# Design review: a nanobody against the E9imm peptide

## The starting design and how it sits

The starting design is a 122-residue nanobody (VHH) modeled against the E9imm peptide from Micromonosporaceae.

Target sequence: MRTLTPELRQRALALMAELVYTPDEEVDDKVEELERITECPHVVDYLFHHTPHLTDEQALEKALAYEHIALPGA

Starting design: QVQLVESGGGLVQPGGSLRLSCAASGFNLTFFYATWVRQAPGKGPEWIADIDYGGKTNRDDSTKGRFTISRDNAKNTLYLQMTSLKPEDTALYYCTAELPEGHNVDSPTEYRGPGTQVTVSS

Predicted complex (target, then binder):
């Protein structure tokens, strides 16, 4: 599981809280930054489309545990 | 300012059509569970349809096929397309928006508009 600096962790949680107030045309930039911080392309799905519903901190922890899957070598 | 504002109601003859709009300000409706509800005078509220974050919709069986919910994320607006209107559809129509519990937001997680009147009469 990846560990964030306190500054990056605070930034990630702030982005999660801001999304619901972010105009649709500005959402992609915040989503991209959140995905960069967590290195997880699914972080927003964990936040809003998870069963059972996750808190912001639980969604962040799940994103930090995400393992990238490399394609097998030929 | 955070609000939901409905429009598109009015007087229409039986068999007619209307499209109701619900415009959101101050928050992004895309991330909310959103519903249309109606209430006739002297009756309790009646759920009509809902749409979730993923765009999955559900509709009340009694209006199925006549009323369709949709959402335009770029316009931050929820819609209810009504066709084949009947006198019993006469009611105040309003929208709601809600987030599941567990999000660290400082503002209310539930919003309701004041509604728009639909009157179906000859």
């Amino acid at each position: 599981m990846r560990t964030l600096t306190p500054e990056l962790r605070q930034r990630a949680l702030a982005l999660m809280a801001e999304l619901v107030y972010t105009p649709d045309e500005e959402v992609d930039d915040k989503v991209e930054e959140l995905e960069r911080i967590t290195e997880c392309p699914h972080v927003v799905d964990y936040l809003f489309h998870h069963t059972p519903h996750l808190t912001d901190e639980q969604a962040l922890e799940k994103a930090l545990a995400y393992e990238h899957i490399a394609l097998p070598g030929a | 300012q955070v609000q939901l504002v409905e429009s598109g109601g009015g007087l229409v003859q039986p068999g007619g059509s209307l499209r109701l709009s619900c415009a959101a300000s101050g928050f992004n409706l895309t991330f909310f569970y959103a519903t249309w509800v109606r209430q006739a005078p002297g009756k309790g509220p009646e759920w009509i349809a809902d749409i979730d974050y993923g765009g999955k919709t559900n509709r009340d069986d009694s209006t199925k096929g006549r009323f369709t919910i949709s959402r335009d994320n770029a316009k931050n607006t929820l819609y209810l397309q009504m066709t084949s209107l009947k006198p019993e559809d006469t009611a105040l129509y309003y929208c709601t928006a809600e987030l599941p519990e567990g999000h660290n937001v400082d503002s209310p997680t539930e919003y309701r508009g004041p509604g728009t009147q639909v009157t179906v009469s000859s």

Numbering runs sequentially along each chain, without an antibody scheme. All structures here are computed, so every effect on binding is a prediction rather than a measurement.

In CDR1, N28 hydrogen-bonds to the target backbone, while F31 rests against a hydrophobic patch formed by target L19, V20, V27 and F48. In CDR2, Y53 leans on target F48 and H49. CDR3 covers target V20, Y21, L47, F48 and H53 and hydrogen-bonds to target D56. This is the initial working design, and each variant is built on and compared with the best design so far.

## Around target D56 and the CDR1 patch

Y53T/N104R replaces the tyrosine lying on target F48 and H49 and the asparagine whose backbone bonds to target D56. The binding outlook is likely negative. No reliable bound arrangement emerges, and the cost cannot be divided between the mutations.

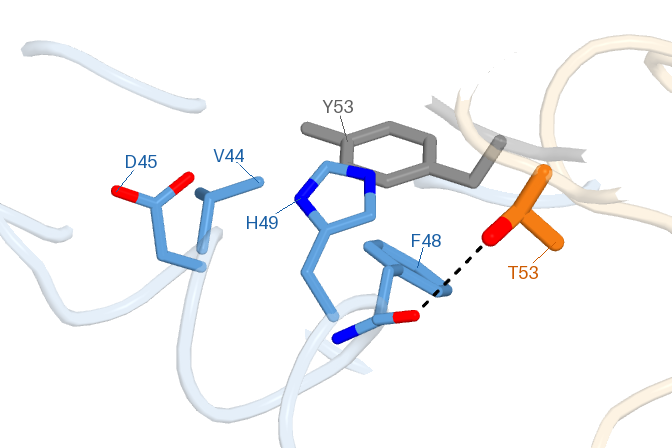
Y53T is shown near target V44, D45, F48 and H49, with the old side chain gray, the new one orange and target residues blue. The close-ups each come from a single predicted structure, whose polar contacts are dashed; the text follows the consensus of the predictions, so the two can differ.

H103R/N104P changes the same asparagine along with H103, which touches target L47 and F48 and hydrogen-bonds to target D56. Predicted affinity sinks below that of the working design. The variant's placement is too uncertain for contacts to explain why.

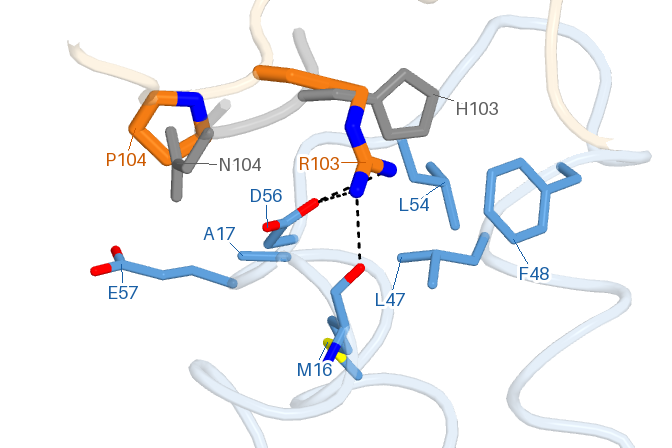
H103R/N104P is shown among target M16, A17, L47, F48, L54, D56 and E57.

T30R alters a CDR1 threonine that only grazes target D24. Its modeled effect is to improve binding, and it enters the working design. R30 forms a salt bridge with target D24, suggesting that a long, positive side chain reaches an acidic group that threonine leaves largely unused.

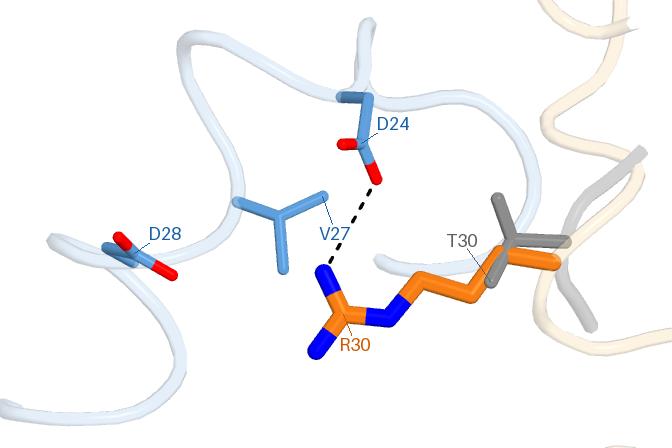
T30R is shown beside target D24, V27 and D28.

F31V swaps the ring seated on target L19, V20, V27 and F48 for a short, branched side chain. Introducing it sharply lowers predicted affinity. The model finds no dependable binding mode, plausibly because valine is too small to span the patch.

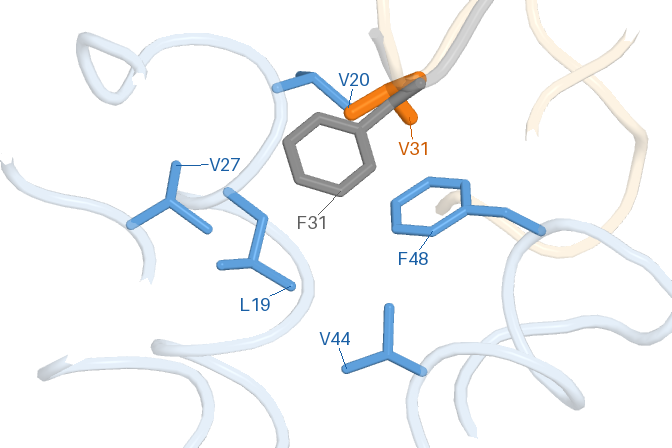
F31V, overlaid on the earlier design's pose, is shown with target L19, V20, V27, V44 and F48.

N104P, now alone, replaces an asparagine that rests on target D56, bonds to it through the backbone and also hydrogen-bonds to target E57. This binder is expected to be looser than the working design. P104 loses those contacts and merely brushes target A17, although binder E101 gains a backbone bond to target H53. Proline has neither a backbone NH nor a polar side chain, which probably suits this acidic spot poorly.

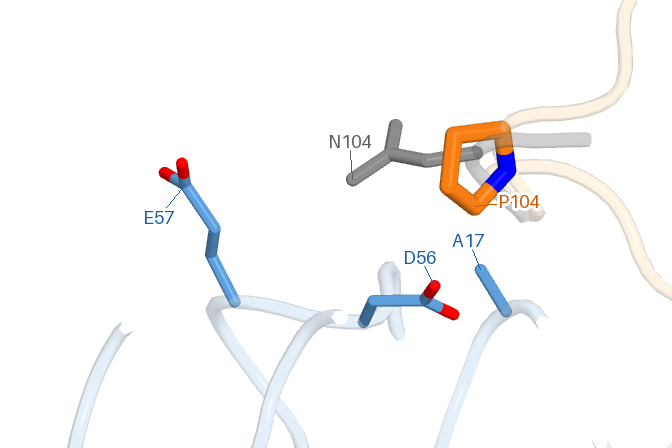
N104P is shown with target A17, D56 and E57.

N28T/P100S changes CDR1 and CDR3 together. N28 pairs backbone to backbone with target V20 and hydrogen-bonds to target D24 and the T22 backbone, while P100 lies against target H53. The predicted outlook for binding is strongly negative. Without a trustworthy structure, neither mutation can be singled out.

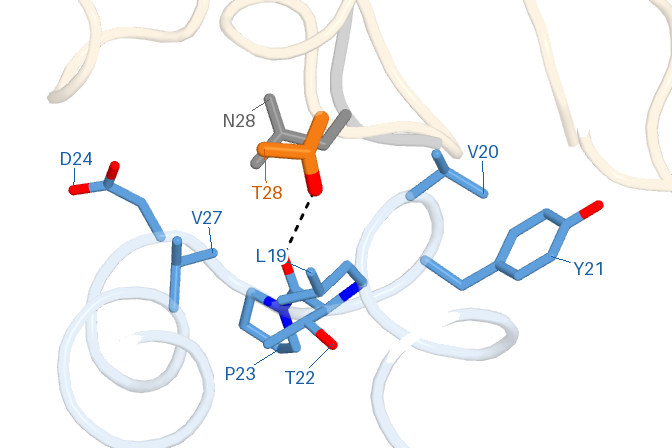
N28T is shown with target L19, V20, Y21, T22, P23, D24 and V27.

N28E/H103N replaces that same N28 and the histidine that sits on target L47 and F48, bonding to the L47 backbone and to target D56. Computed affinity falls far below that of the working design. The bound geometry is unresolved. A glutamate near target D24 could be repelled, but H103N may matter as much.

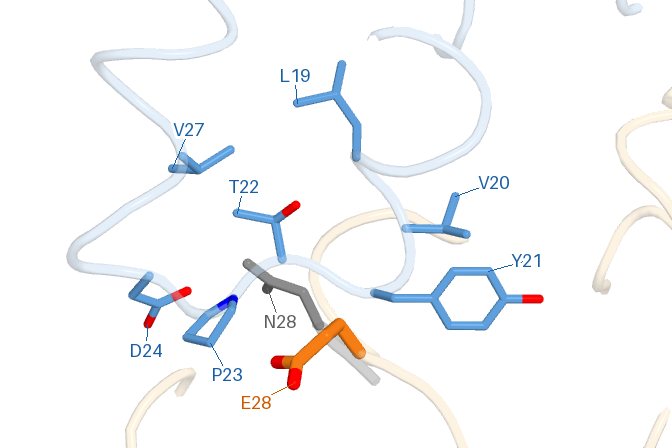
N28E is shown with target L19, V20, Y21, T22, P23, D24 and V27.

## The surface around target L47 and F48

H103R/S107G changes that histidine and a serine that lies on target Y21 and hydrogen-bonds to it. The predicted effect is to improve binding, and both mutations join T30R in the working design. R103 keeps the contacts with target L47 and F48, adds a bond to the target L54 backbone and forms a salt bridge with target D56. G107 hardly meets target Y21. Elsewhere, R30 gains a salt bridge with target D28, and P100 reaches target F48. Arginine's reach and charge are a plausible explanation, though this variant does not separate the mutations.

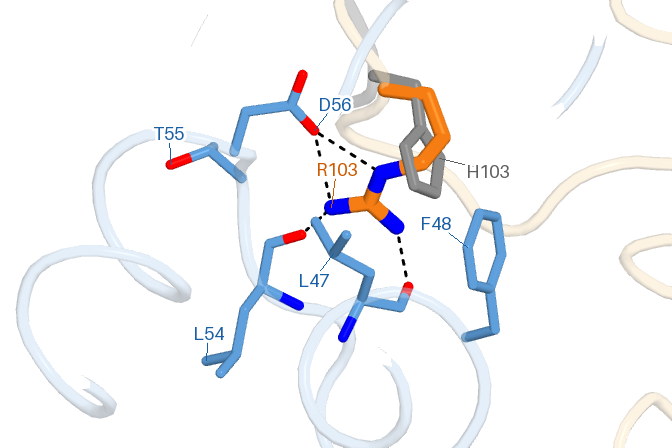
H103R is shown with target L47, F48, L54, T55 and D56.

F31Y adds a hydroxyl to the ring on target L19, V20, V27 and F48. Introducing it lowers predicted affinity. Y31 touches the same residues, but R30 loses its bridge to target D28, P100 leaves target F48, and G102 loses its backbone pairing with target D56. Accommodating a polar group in this hydrophobic patch may shift the loops.

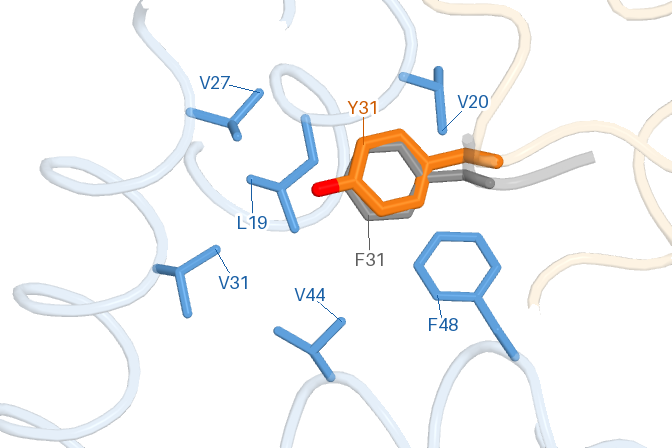
F31Y is shown against target L19, V20, V27, V31, V44 and F48.

L99I moves the branch point of a CDR3 side chain resting on target V20 and F48. The binder is predicted to be looser than the working design. I99 only skims target V20, while N104 gains a hydrogen bond to target D56 and D106 a backbone bond to target Y21. Leucine's shape apparently bridges the hydrophobic surface better.

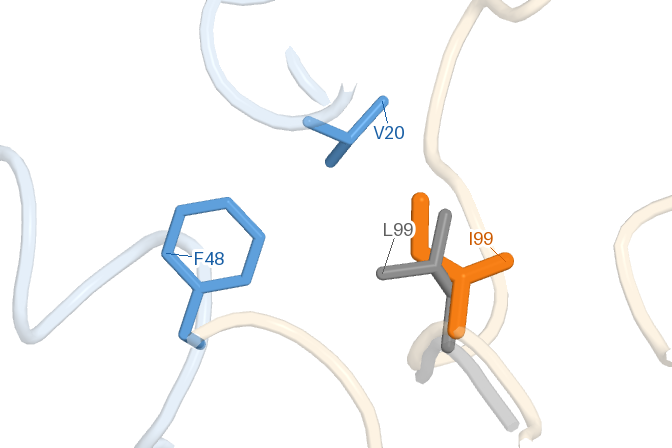
L99I is shown with target V20 and F48.

R103M puts a neutral chain in place of the arginine that lies across target L47 and F48, bonds to the target backbone and pairs with target D56. The binding outlook is likely negative. M103 keeps the packing but none of the polar contacts, and G102 loses its bond to target D56, although binder Y53 gains one to target D45. Arginine's charged tip therefore seems to add something beyond packing.

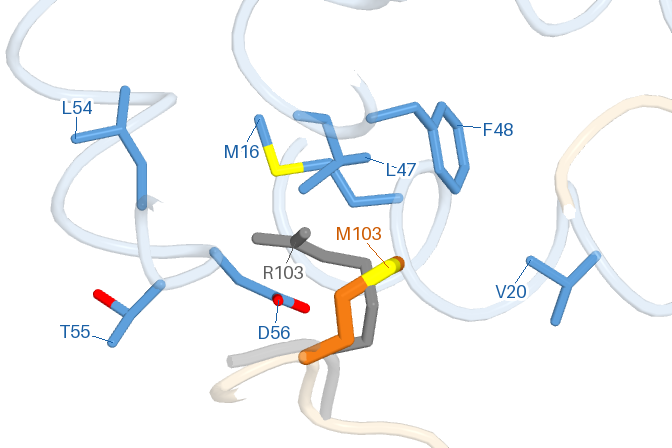
R103M is shown among target M16, V20, L47, F48, L54, T55 and D56.

F31Y/E101L changes the ring on the hydrophobic patch and a CDR3 glutamate lying against target H53. Modeled affinity drops below that of the working design. Y31 misses target V27, and L101 scarcely reaches target H53. R30, P100 and G102 lose the same contacts as with F31Y alone, so tyrosine may account for much of the effect.

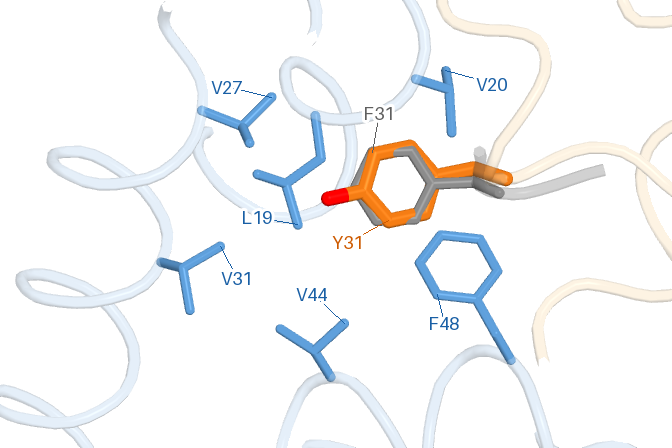
The F31Y mutation of this pair is shown with target L19, V20, V27, V31, V44 and F48.

F31L/N104T replaces the same ring and the asparagine whose backbone bonds to target D56. The expected effect is to reduce binding greatly. The variant has no well-defined position on the target. A need for phenylalanine would agree with the other variants at position 31, but N104T may contribute.

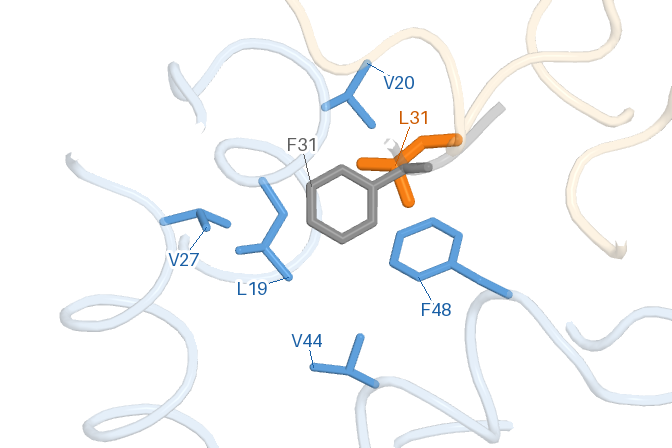
F31L is shown with target L19, V20, V27, V44 and F48.

## CDR3 along target Y21, H53 and D56

N104P/D106P places prolines at that asparagine and at an aspartate in glancing contact with target Y21. Introducing them lowers predicted affinity by a wide margin. P104 rests on target D56 and P106 on target Y21, but positions 102 and 104 lose their backbone bonds to target D56, and N28 separates from target D24. The stiffer loop may be unable to align its backbone with the target.

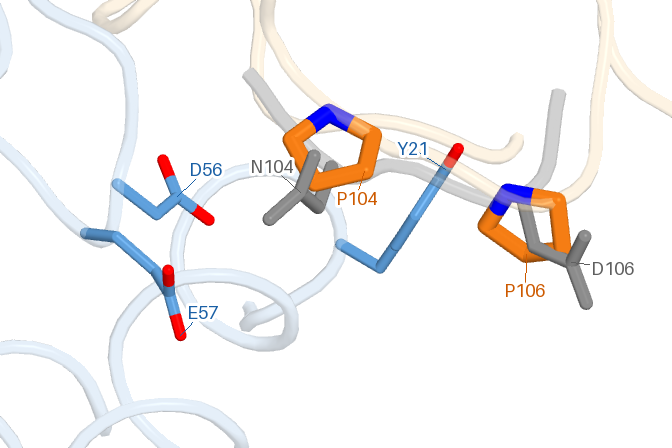
N104P/D106P is shown with target Y21, D56 and E57.

F32Y/R103I alters a CDR1 ring touching target V20 and the arginine engaging target L47, F48, L54 and D56. This binder is expected to be much looser than the working design. Both new residues retain the packing, but I103 lacks arginine's polar bonds. N28 also loses its packing against target D24, R30 its bridge to target D28, and Y53 its contact with target V44. The loss at 103 echoes R103M, though the share due to F32Y is unknown.

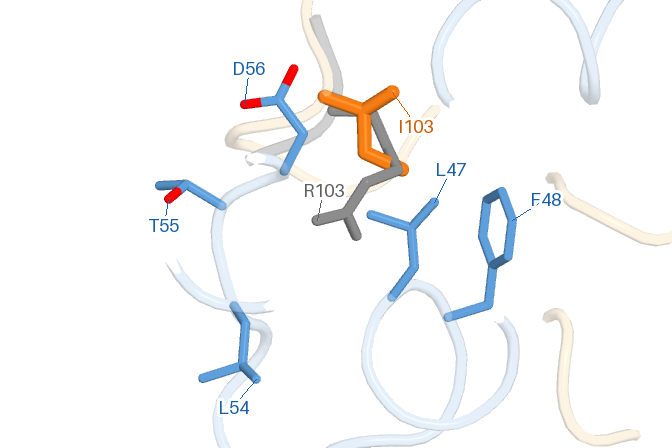
R103I is shown with target L47, F48, L54, T55 and D56.

E101D/D106E shortens the acidic residue against target H53 and lengthens the one grazing target Y21. The binding outlook is likely positive, and both mutations are carried into the working design. D101 stays against target H53 and adds a backbone hydrogen bond to it, while E106 remains peripheral. The new bond could explain the gain, but neither mutation is tested alone.

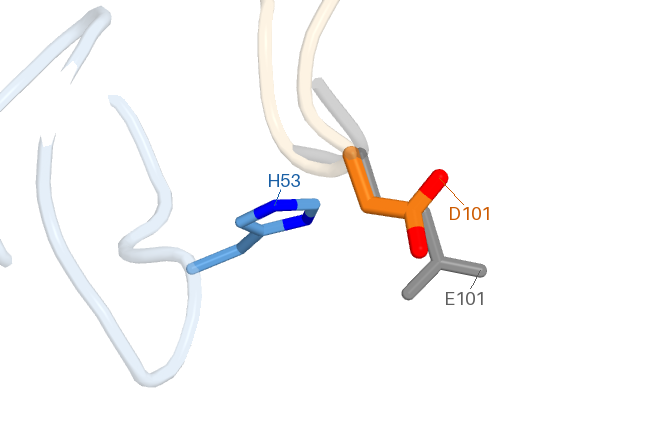
E101D is shown beside target H53.

Y33I/N104Y changes a CDR1 tyrosine with no persistent target contact and the asparagine bonded to target D56 and E57. Predicted affinity falls below that of the working design. Y104 keeps the backbone bond and lies over target T55, D56 and E57, but no longer hydrogen-bonds to E57. Binder F27 and P108 gain contacts with target Y21, and V105 with target A17. Meanwhile, R30 loses its bridge to target D28, Y53 its packing with target H49, and D101 its packing with target H53. This mixed rearrangement points to no single cause.

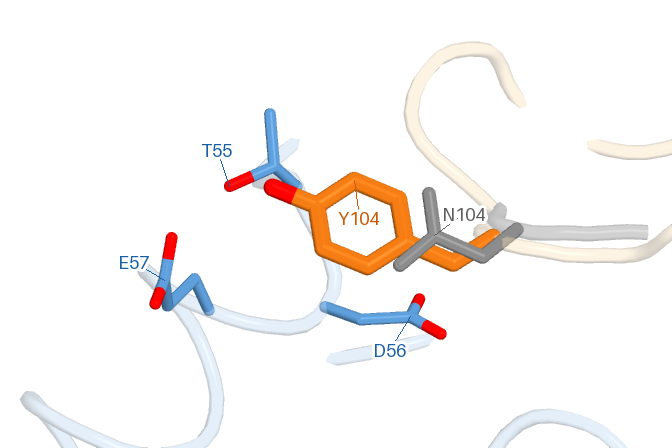
N104Y is shown with target T55, D56 and E57.

D101Q substitutes a longer, neutral side chain for the aspartate that rests on target H53 and bonds to it through the backbone. Its computed effect is to reduce binding. Q101 only brushes target H53 and L54, and N28 loses its packing against target D24. The short aspartate may position this part of the loop better.

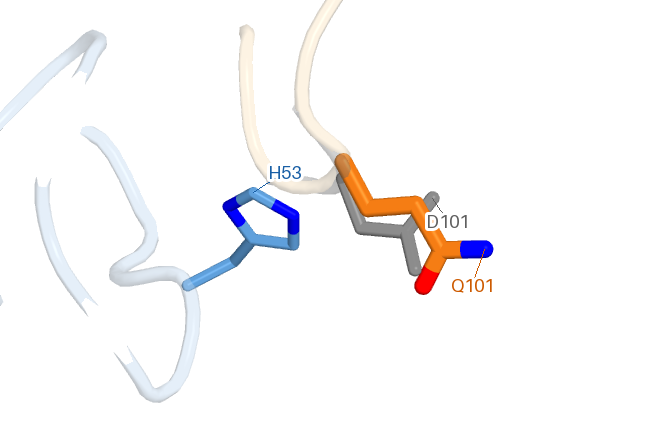
D101Q is shown beside target H53.

P100N replaces the proline nestled against target F48 and H53. Introducing it greatly lowers predicted affinity. N100 retains only target H53, D101 loses its hold on that histidine, and R103 loses its bond to the target L47 backbone. New contacts from F27, R103 and V105 to target Y21, M16 and A17, respectively, do not appear to compensate. Proline probably both covers target F48 and shapes CDR3 for its neighbors.

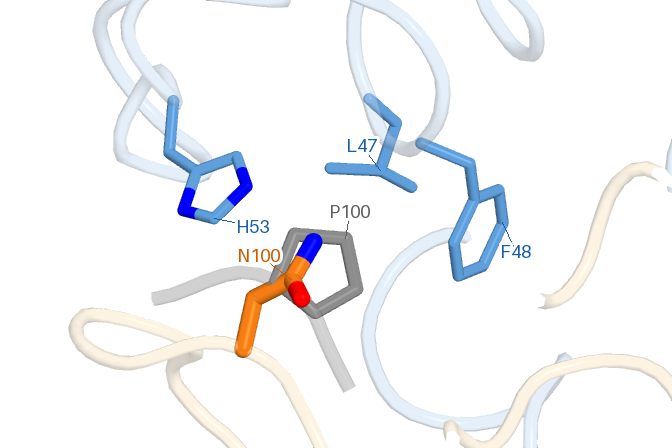
P100N is shown with target L47, F48 and H53.

## The whole interface

The best design of the series is T30R/E101D/H103R/D106E/S107G. It is predicted to bind far better than the starting design, and its interface is modeled with confidence.

Final design: QVQLVESGGGLVQPGGSLRLSCAASGFNLRFFYATWVRQAPGKGPEWIADIDYGGKTNRDDSTKGRFTISRDNAKNTLYLQMTSLKPEDTALYYCTAELPDGRNVEGPTEYRGPGTQVTVSS

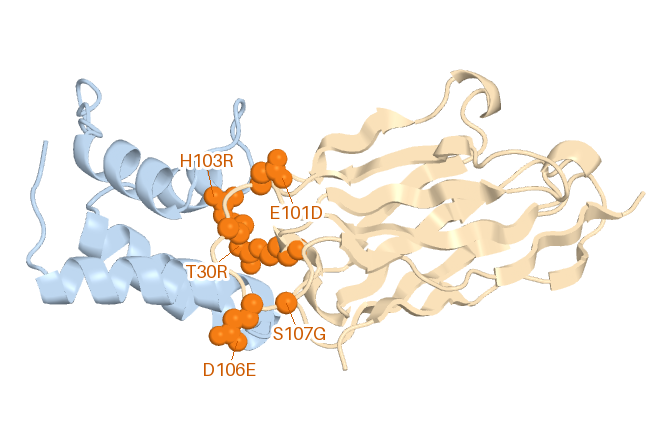
The final complex is shown with the target pale blue, the binder pale orange and the side chains that differ from the start as orange spheres.

The predictions favor a closely fitted hydrophobic center over target V20 and F48, with phenylalanine at binder position 31, leucine at 99 and proline at 100. Around it, they favor long, positive side chains facing the target's aspartates. R30 pairs with target D24 and D28, and R103 pairs with target D56 while also lying on target L47 and F48 and bonding to the target backbone.

Hydrogen bonds complete the interface, running from binder N28 to target V20, T22 and D24, from D101 to target H53, and from G102 and N104 to target D56. A short acidic residue at 101 and asparagine at 104 fare best among those tried. In CDR2, D52 bonds to target H49 and Y53 covers target V44, F48 and H49, while in CDR3, V105 and the G107 backbone meet target Y21. The case for keeping N28 and Y53 is less direct, because they change only alongside other residues.

The predictions argue against shrinking or hydroxylating F31, moving the branch of L99, replacing P100 with a small polar residue, neutralizing R103 or placing proline at 104. At this interface, even conservative mutations deserve a check on what they do to neighboring salt bridges and backbone bonds.